Q: One arginine stands out on this bacterial dTTP/UTP pyrophosphatase, since all three VH loops of the starting antibody reach it. Residues are numbered sequentially along each chain, not by an antibody scheme.

Target: MSTLEDPTSLVLASASPRRRDLLSQLGLRFHVAAADLDETPLRGEAADTYVLRLARAKAHAVAERFPEAWVLAADTTVALGPELLGKPADPGEARHMLRRLSGQTHAVYTGVALAGRAEAATVVRTGVTFRTLSDGEIDWYVGTGEPLDKAGAYAVQGRGGFLVASLDGSPTNVIGLPLGETLELLKRSGMRLPWSAP

Starting design: VH: EVKLQQSGAELVKPGASVKLSCTASGFGRSESTYHWVKQRPGQGLEWIGRIDLYDRDIKYDPKFQGKATITVDMYSNIAYLRLTSLTSEDTAVYYCGRENDDTARFLWGAGTTVTVSS VL: DIELTQSPSSVPVTLGESVSISCRSSTSLEDSNGNTELYWFLQRPGQSPQLLIYYVFNRASGVSDRFSGSGSGTDFTLRISRVEAGDFGVYYCLQTTYFPATFGSGTKLEIK

Co-folded model of the target and the binder:
């Protein structure tokens, strides 16, 4: 049973500190909830299909508890061509992933979904180009431990920022929530935003 | 299957140090935070501190500043709690808890009993 | 530091009855965005804590709908409908909205 004081509140269906921080930067008030879902990709699933499916699933699961609220969910993955890059299992896999990304452009996809008061979804892609990396740079970065729990073996907002030569698209998408596209989705779905004309 | 395996009971002398471990397995894609909690015999739960695995940010209750040190080994997925300058006040069960970002899963280990004997 | 005071400290309950447990904070647990990180745990005798409720209202996976959480600001309540034998133990609230995180004083639910 929902106990929201305003049943038309914004609910973020993620406990992620990064997504909470990103949404907070916009001055939005929101409640946090989460759903315990199986996030395993389907065999052969394309990155855009994968993140959209999970974002929708998260939004719908939380919206069952808050059916009159704006329930916002997101899911983010890293892809090199058709391949989804998960978390490396060990340092050797982390080195392998970083060598594959070295000097290449890969993509970060985020599905963004609304459920409850409105139904909408979108997928956002950002191209990420790495510098050509030396083995020494890769070994140093893997030695920090940062790659282990990160998709694609890096974090742009952490020590892994030094890997990146350029971004094509939303930089907040790479962190985990494409703010511009999220705001547009909320606005088009009828949510009044703090800077909107009355 | 998710689980947290804590290290075995410790019997130690006053003034010594001890390092407790908590091994995590079966946790998914979501980033996690480890919490450490103390419970003295017959007493309630006391929060010691936590480490956020994403950025390695650590927070301690001021009462445990200088007493406790939290570290992690990311590659073996083990969290540690080191306690120093042990006294009888440190005799307790120490629990590790692991909280996941996106699933709101918050699991606890079975606890490690530390007994400081004179 | 934020103090969480639970009441009652102990409550005897007959199987099948309903009970409410209170957690009162010395200051508001709502952050600037409206988020309240208030959890409820059950610790059965000789066991580690088990998560029941996260973020005031949300039941953890696998937790019976007999458990519900409510409240805001400084006042929070855990309600247990149709108490069963497995519900006896000590209930703790925990806040992580502000650091240092703090546990409540505990409420022992015991057989009447």
């Amino acid at each position: 049973m929902s106990t929201l004081e305003d049943p038309t509140s914004l609910v973020l269906a993620s406990a992620s500190p990064r997504r909470r921080d990103l949404l907070s930067q916009l001055g939005l008030r929101f409640h946090v909830a989460a759903a315990d879902l199986d996030e395993t990709p389907l065999r052969g699933e394309a990155a855009d299909t994968y993140v959209l499916r999970l974002a929708r699933a998260k939004a719908h699961a939380v919206a069952e508890r808050f059916p009159e609220a704006w329930v916002l969910a997101a899911d983010t993955t890293v892809a090199l061509g058709p391949e989804l890059l998960g978390k490396p299992a060990d340092p050797g896999e982390a080195r392998h992933m970083l060598r594959r990304l070295s000097g290449q452009t890969h993509a970060v996809y985020t599905g963004v979904a609304l459920a409850g008061r409105a139904e909408a979804a979108t997928v956002v892609r950002t191209g990420v180009t790495f510098r050509t990396l030396s083995d020494g740079e890769i070994d140093w970065y893997v030695g920090t431990g940062e790659p282990l729990d990160k998709a694609g073996a890096y974090a742009v907002q952490g020590r892994g920022g030094f890997l990146v030569a350029s971004l094509d698209g939303s930089p907040t998408n790479v962190i985990g929530l494409p703010l511009g596209e999220t705001l547009e989705l909320l606005k088009r779905s009828g949510m009044r935003l703090p800077w909107s004309a009355p | 299957e998710v689980k947290l395996q804590q290290s075995g009971a410790e019997l130690v002398k006053p003034g010594a140090s001890v390092k407790l471990s908590c091994t995590a397995s079966g946790f998914g894609r979501s980033e996690s935070t480890y919490h450490w909690v103390k419970q003295r015999p017959g007493q309630g739960l006391e929060w010691i501190g936590r480490i956020d695995l994403y950025d390695r940010d650590i927070k301690y209750d001021p009462k445990f500043q200088g007493k406790a040190t939290i570290t992690v080994d990311m590659y073996s997925n083990i969290a540690y709690l080191r306690l120093t300058s042990l006294t009888s006040e440190d005799t307790a069960v120490y629990y590790c808890g692991r909280e996941n970002d996106d699933t709101a899963r918050f699991l606890w280990g079975a606890g490690t009993t530390v007994t400081v004997s004179s | 530091d934020i103090e969480l005071t639970q009441s009652p400290s102990s409550v005897p309950v007959t199987l099948g009855e309903s009970v409410s447990i209170s957690c009162r904070s010395s200051t508001s647990l709502e952050d600037s965005n409206g988020n309240t990180e208030l959890y409820w745990f059950l610790q059965r005798p000789g066991q580690s804590p088990q998560l029941l409720i996260y973020y005031v209202f949300n039941r953890a996976s696998g937790v019976s709908d007999r458990f519900s959480g409510s409240g805001s600001g400084t006042d929070f309540t855990l309600r247990i409908s149709r108490v069963e034998a497995g519900d006896f133990g000590v209930y703790y609230c925990l806040q992580t909205t502000y650091f240092p995180a703090t546990f409540g004083s505990g409420t022992k639910l015991e057989i009447k």

How is that arginine held?

A: Target Arg18 pairs with VH Glu31 and Asp101 and lies against VH Tyr54. Every structure and binding effect here is a computational prediction, not a measurement.

Q: The first round makes VH G28S, in CDR-H1. What happens?

A: The predicted effect is negative. Gly28 hydrogen-bonds through its backbone to target Lys87, whereas serine only grazes it. The loop may need glycine's flexibility.

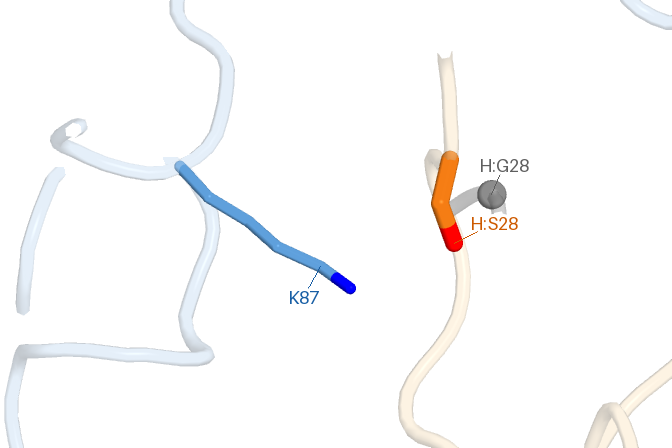
VH G28S beside target Lys87, with the old side chain gray, the new one orange and target residues blue. These views use one predicted model apiece and draw its polar contacts as dashes; the discussion ignores those that don't recur across predictions.

Q: And VH G28A?

A: Here the predicted effect is strongly negative, and no reliable pose emerges. Both replacements suggest that this position favors glycine, though nothing shows why alanine fares worse than serine.

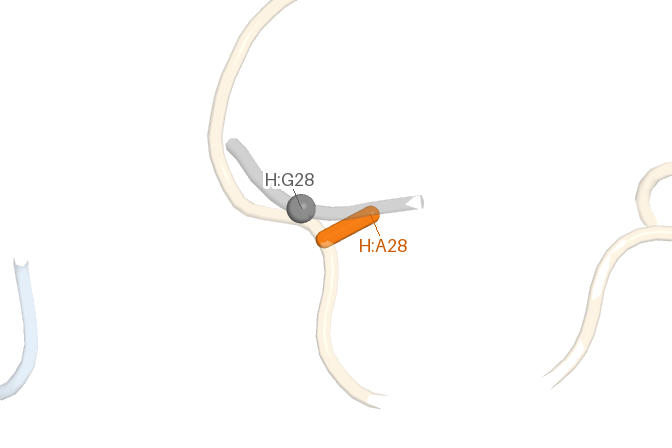
VH G28A, with no target residue near enough to draw.

Q: What about VL F57P, in CDR-L2?

A: Its predicted effect is positive, making this the incumbent, the best design so far. Phe57 rests on target Thr3 and Leu4. Proline makes no lasting contact, but neighboring VL Asn58 gains a hydrogen bond to the backbone of target Val32. Proline may help by shaping the loop.

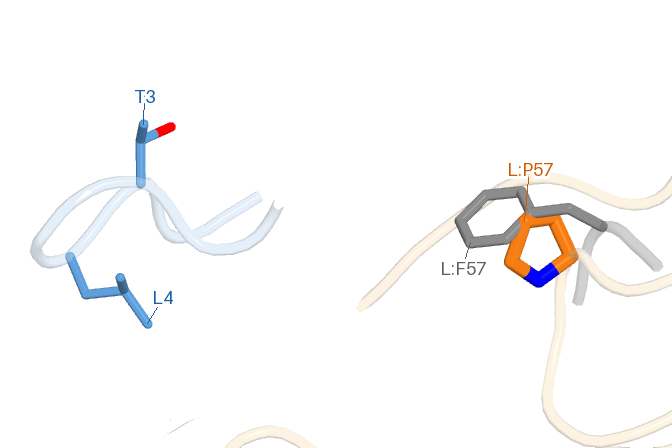
VL F57P with target Thr3 and Leu4.

Q: How does the framework edit VL Y54I compare with that incumbent?

A: It has a negative predicted effect. The tyrosine lies against target Ala34 and hydrogen-bonds to its backbone. Isoleucine, shorter and without a hydroxyl, does neither.

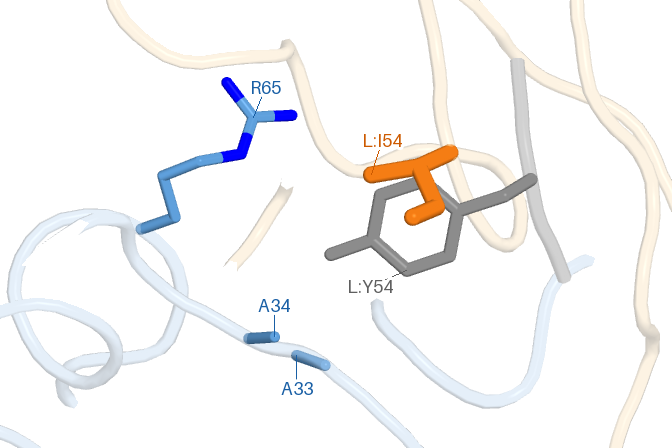
VL Y54I with target Ala33, Ala34 and Arg65.

Q: What does VH Y54A do, in CDR-H2?

A: The predicted effect is again negative. This tyrosine packs against target Arg18 and Lys150, with a backbone hydrogen bond to the latter, while alanine hardly reaches either. A new salt bridge from VH Glu31 to Lys150 apparently cannot replace the ring.

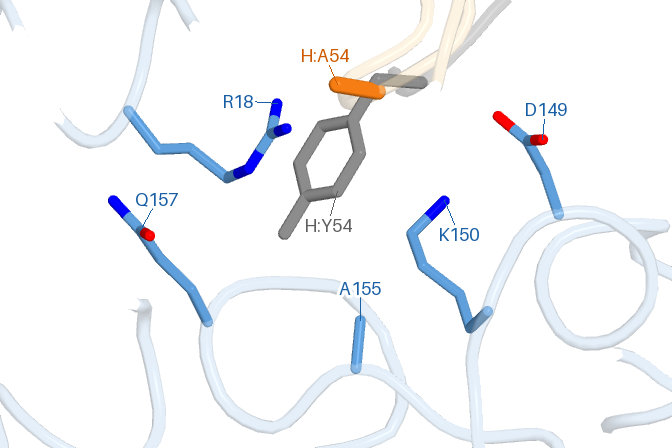
VH Y54A with target Arg18, Lys150 and their neighbors.

Q: Suppose VH Y54Q, VL E30S and VL Y54D come together?

A: The predicted effect is strongly negative, with no dependable pose. The edits remove both tyrosine rings and the salt bridge from VL Glu30 to target Arg29, so blame cannot be assigned to any one.

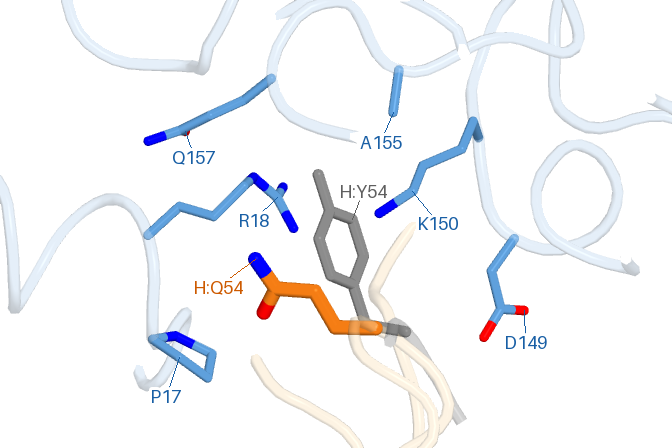
VH Y54Q with target Arg18, Lys150 and their neighbors.

Q: And VH R56N, R105K and F106D together?

A: Their joint predicted effect is negative. In CDR-H2, Asn56 loses the arginine's hydrogen bond to the backbone of target Thr144. In CDR-H3, Lys105 keeps the salt bridge to target Asp36, and position 106 has no stable target contact either way. Swapping its ring for a charge could disturb the antibody's own packing, but that edit is not isolated.

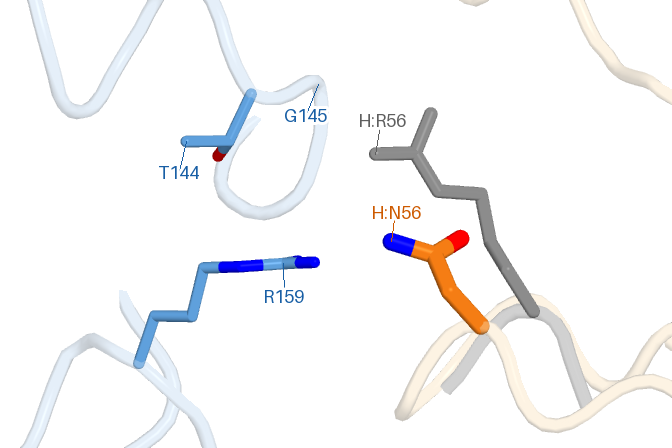
VH R56N with target Thr144, Gly145 and Arg159.

Q: What comes of VL N35V, in CDR-L1?

A: A positive predicted effect makes it the new incumbent, with Pro57 retained. Asparagine packs only against target Val32, while valine also reaches Phe30 and Arg20. A small nonpolar side chain seems to suit this patch. VL Asp31 also gains a salt bridge to target Arg20.

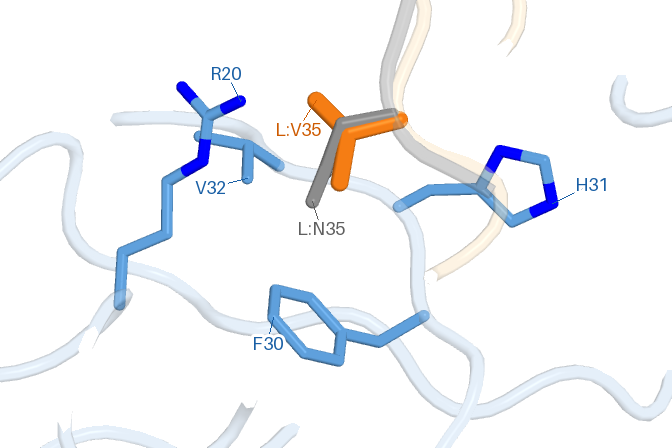
VL N35V with target Arg20, Phe30, His31 and Val32.

Q: And next door, VL G34K?

A: That predicted effect is negative. Glycine only brushes target Arg29, Phe30 and His31. Lysine presses against Arg29, and repulsion between the like charges probably outweighs the added contact.

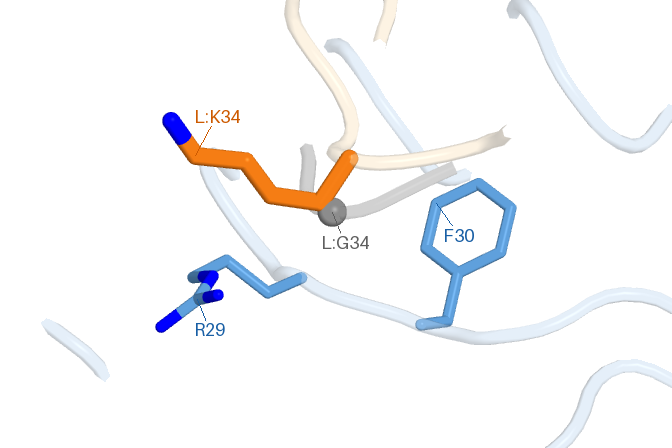
VL G34K with target Arg29 and Phe30.

Q: How do VH Y54I, VH D102E and VL S61G fare together?

A: For the set, the predicted effect is negative. Ile54 still touches target Arg18 but loses Lys150. Glu102, in CDR-H3, keeps the aspartate's bonds to target Ser14, Arg19 and Lys58, and Gly61, in CDR-L2, gives up only a faint contact with target Asp36. Given the alanine result, the missing ring is a plausible cause.

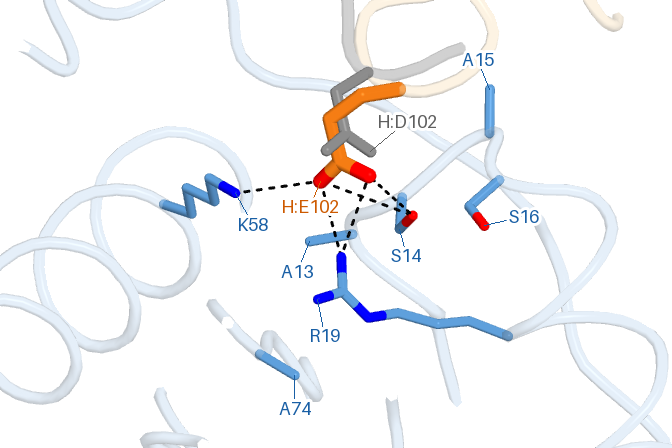
VH D102E with target Ser14, Arg19, Lys58 and their neighbors.

Q: What does VH R56N do alone?

A: The predicted effect is neutral, and the incumbent stays. Arginine's hydrogen bonds to the backbone of target Thr144 and Gly145 vanish at little apparent cost. The earlier loss with R56N may therefore come from its companion edits, although the incumbent has since changed.

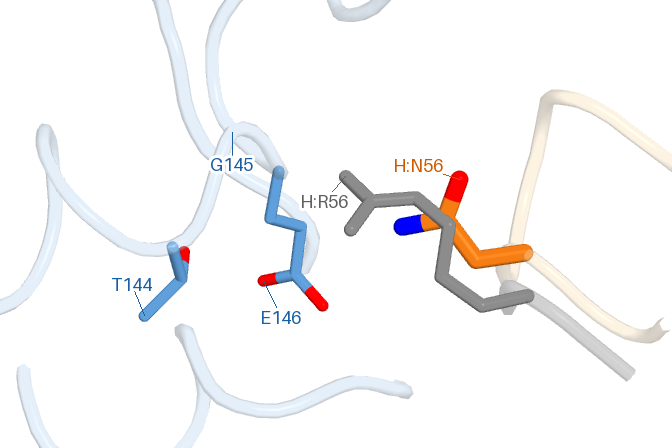
VH R56N with target Thr144, Gly145 and Glu146.

Q: And VH Y54F?

A: Neutral describes this predicted effect too, so tyrosine stays. Phenylalanine preserves the packing against target Arg18 and Lys150 and the backbone hydrogen bond. The hydroxyl appears dispensable.

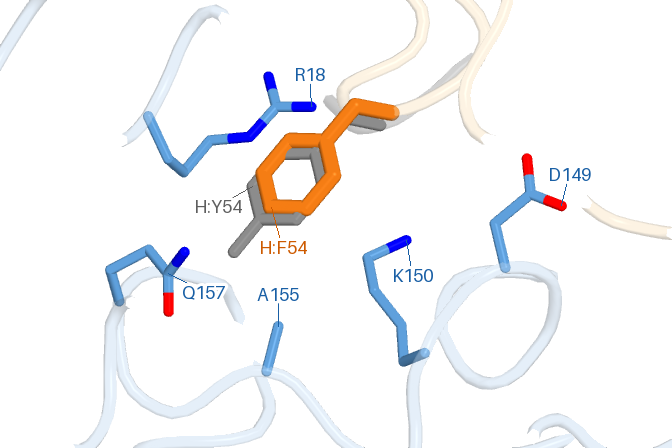
VH Y54F with target Arg18, Lys150 and their neighbors.

Q: What about VH Y54K?

A: Lysine has a negative predicted effect. It leaves target Arg18 and Lys150 for Pro17, and VH Asp101 loses its salt bridge to Arg18. An aromatic face can lie along these positive side chains, whereas another positive charge is likely repelled.

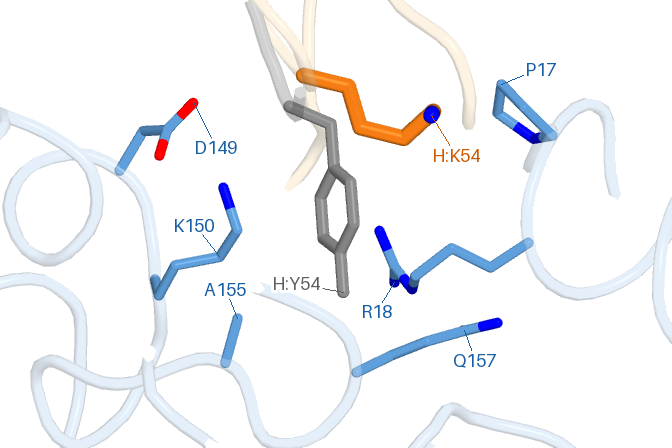
VH Y54K with target Pro17, Arg18, Lys150 and their neighbors.

Q: How does VL Y55F fare, in CDR-L2?

A: The predicted effect is essentially neutral, and the edit is not kept. The ring still covers target Val32, and the lost hydrogen bond to target Arg20 seems to matter little.

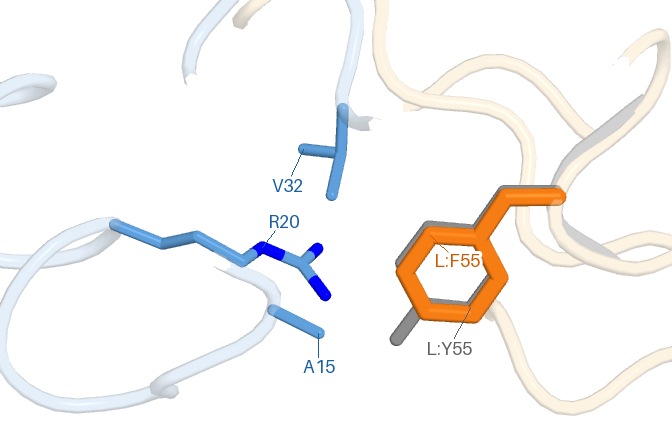
VL Y55F with target Ala15, Arg20 and Val32.

Q: And a round combining VH D102E, VH R105K and VL S32I?

A: Together they have a positive predicted effect and give a new incumbent. Glu102 keeps the bonds to target Ser14, Arg19 and Lys58, adds packing on Ser14 and a backbone hydrogen bond to Ala15, and no longer crowds the negative Glu39. Lys105 adds packing to its salt bridge with target Asp36. In CDR-L1, Ile32 forms a backbone hydrogen bond to target Arg29, which serine scarcely touches in the previous incumbent. Both VH edits also appear in losing combinations, and none of the three is tested alone, so the credit stays shared.

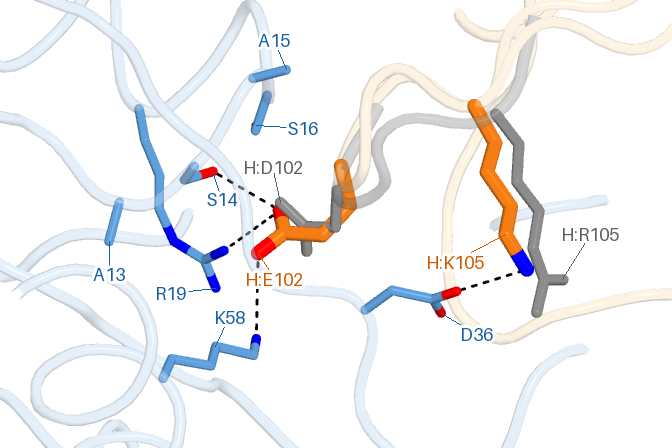
VH D102E and R105K with target Ser14, Arg19, Asp36, Lys58 and their neighbors.

Q: Which design is best overall?

A: That one, carrying VH D102E and R105K with VL S32I, N35V and F57P. It is predicted to be far better than the start, with a confidently modelled interface.

Final design: VH: EVKLQQSGAELVKPGASVKLSCTASGFGRSESTYHWVKQRPGQGLEWIGRIDLYDRDIKYDPKFQGKATITVDMYSNIAYLRLTSLTSEDTAVYYCGRENDETAKFLWGAGTTVTVSS VL: DIELTQSPSSVPVTLGESVSISCRSSTSLEDINGVTELYWFLQRPGQSPQLLIYYVPNRASGVSDRFSGSGSGTDFTLRISRVEAGDFGVYYCLQTTYFPATFGSGTKLEIK

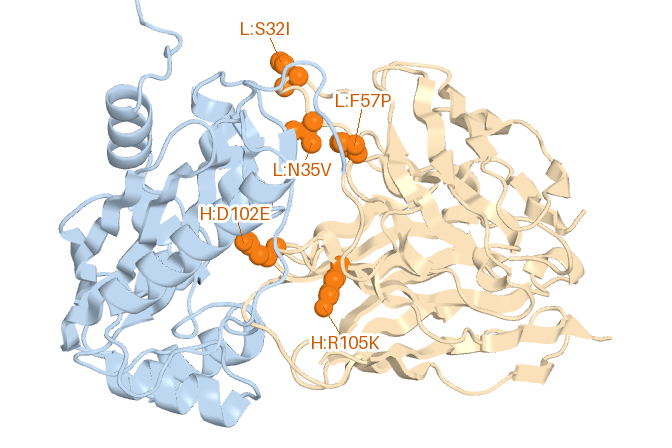
The whole final complex, with the target pale blue, the binder pale orange and side chains that differ from the start as orange spheres.

Q: What does this target want from a binder?

A: The predictions favor complementary charges. Acids at VH 31, 101 and 102 meet target Arg18, Arg19 and Lys58, while acids at VL 30, 31 and 37 meet target Arg29 and Arg20. A base at VH 105 pairs with target Asp36. VH Arg29, never edited, bridges target Glu39 and Asp75, and VH Tyr75, also untested, packs against target Pro91 and Leu148.

They also favor an aromatic ring at VH 54, glycine at VH 28, tyrosine at VL 54, valine at VL 35 and proline at VL 57. VH Arg56 and the hydroxyls of VH Tyr54 and VL Tyr55 look optional. They argue against adding a side chain at VH 28, removing either position-54 ring, or placing lysine beside the target's positive residues at VH 54 or VL 34.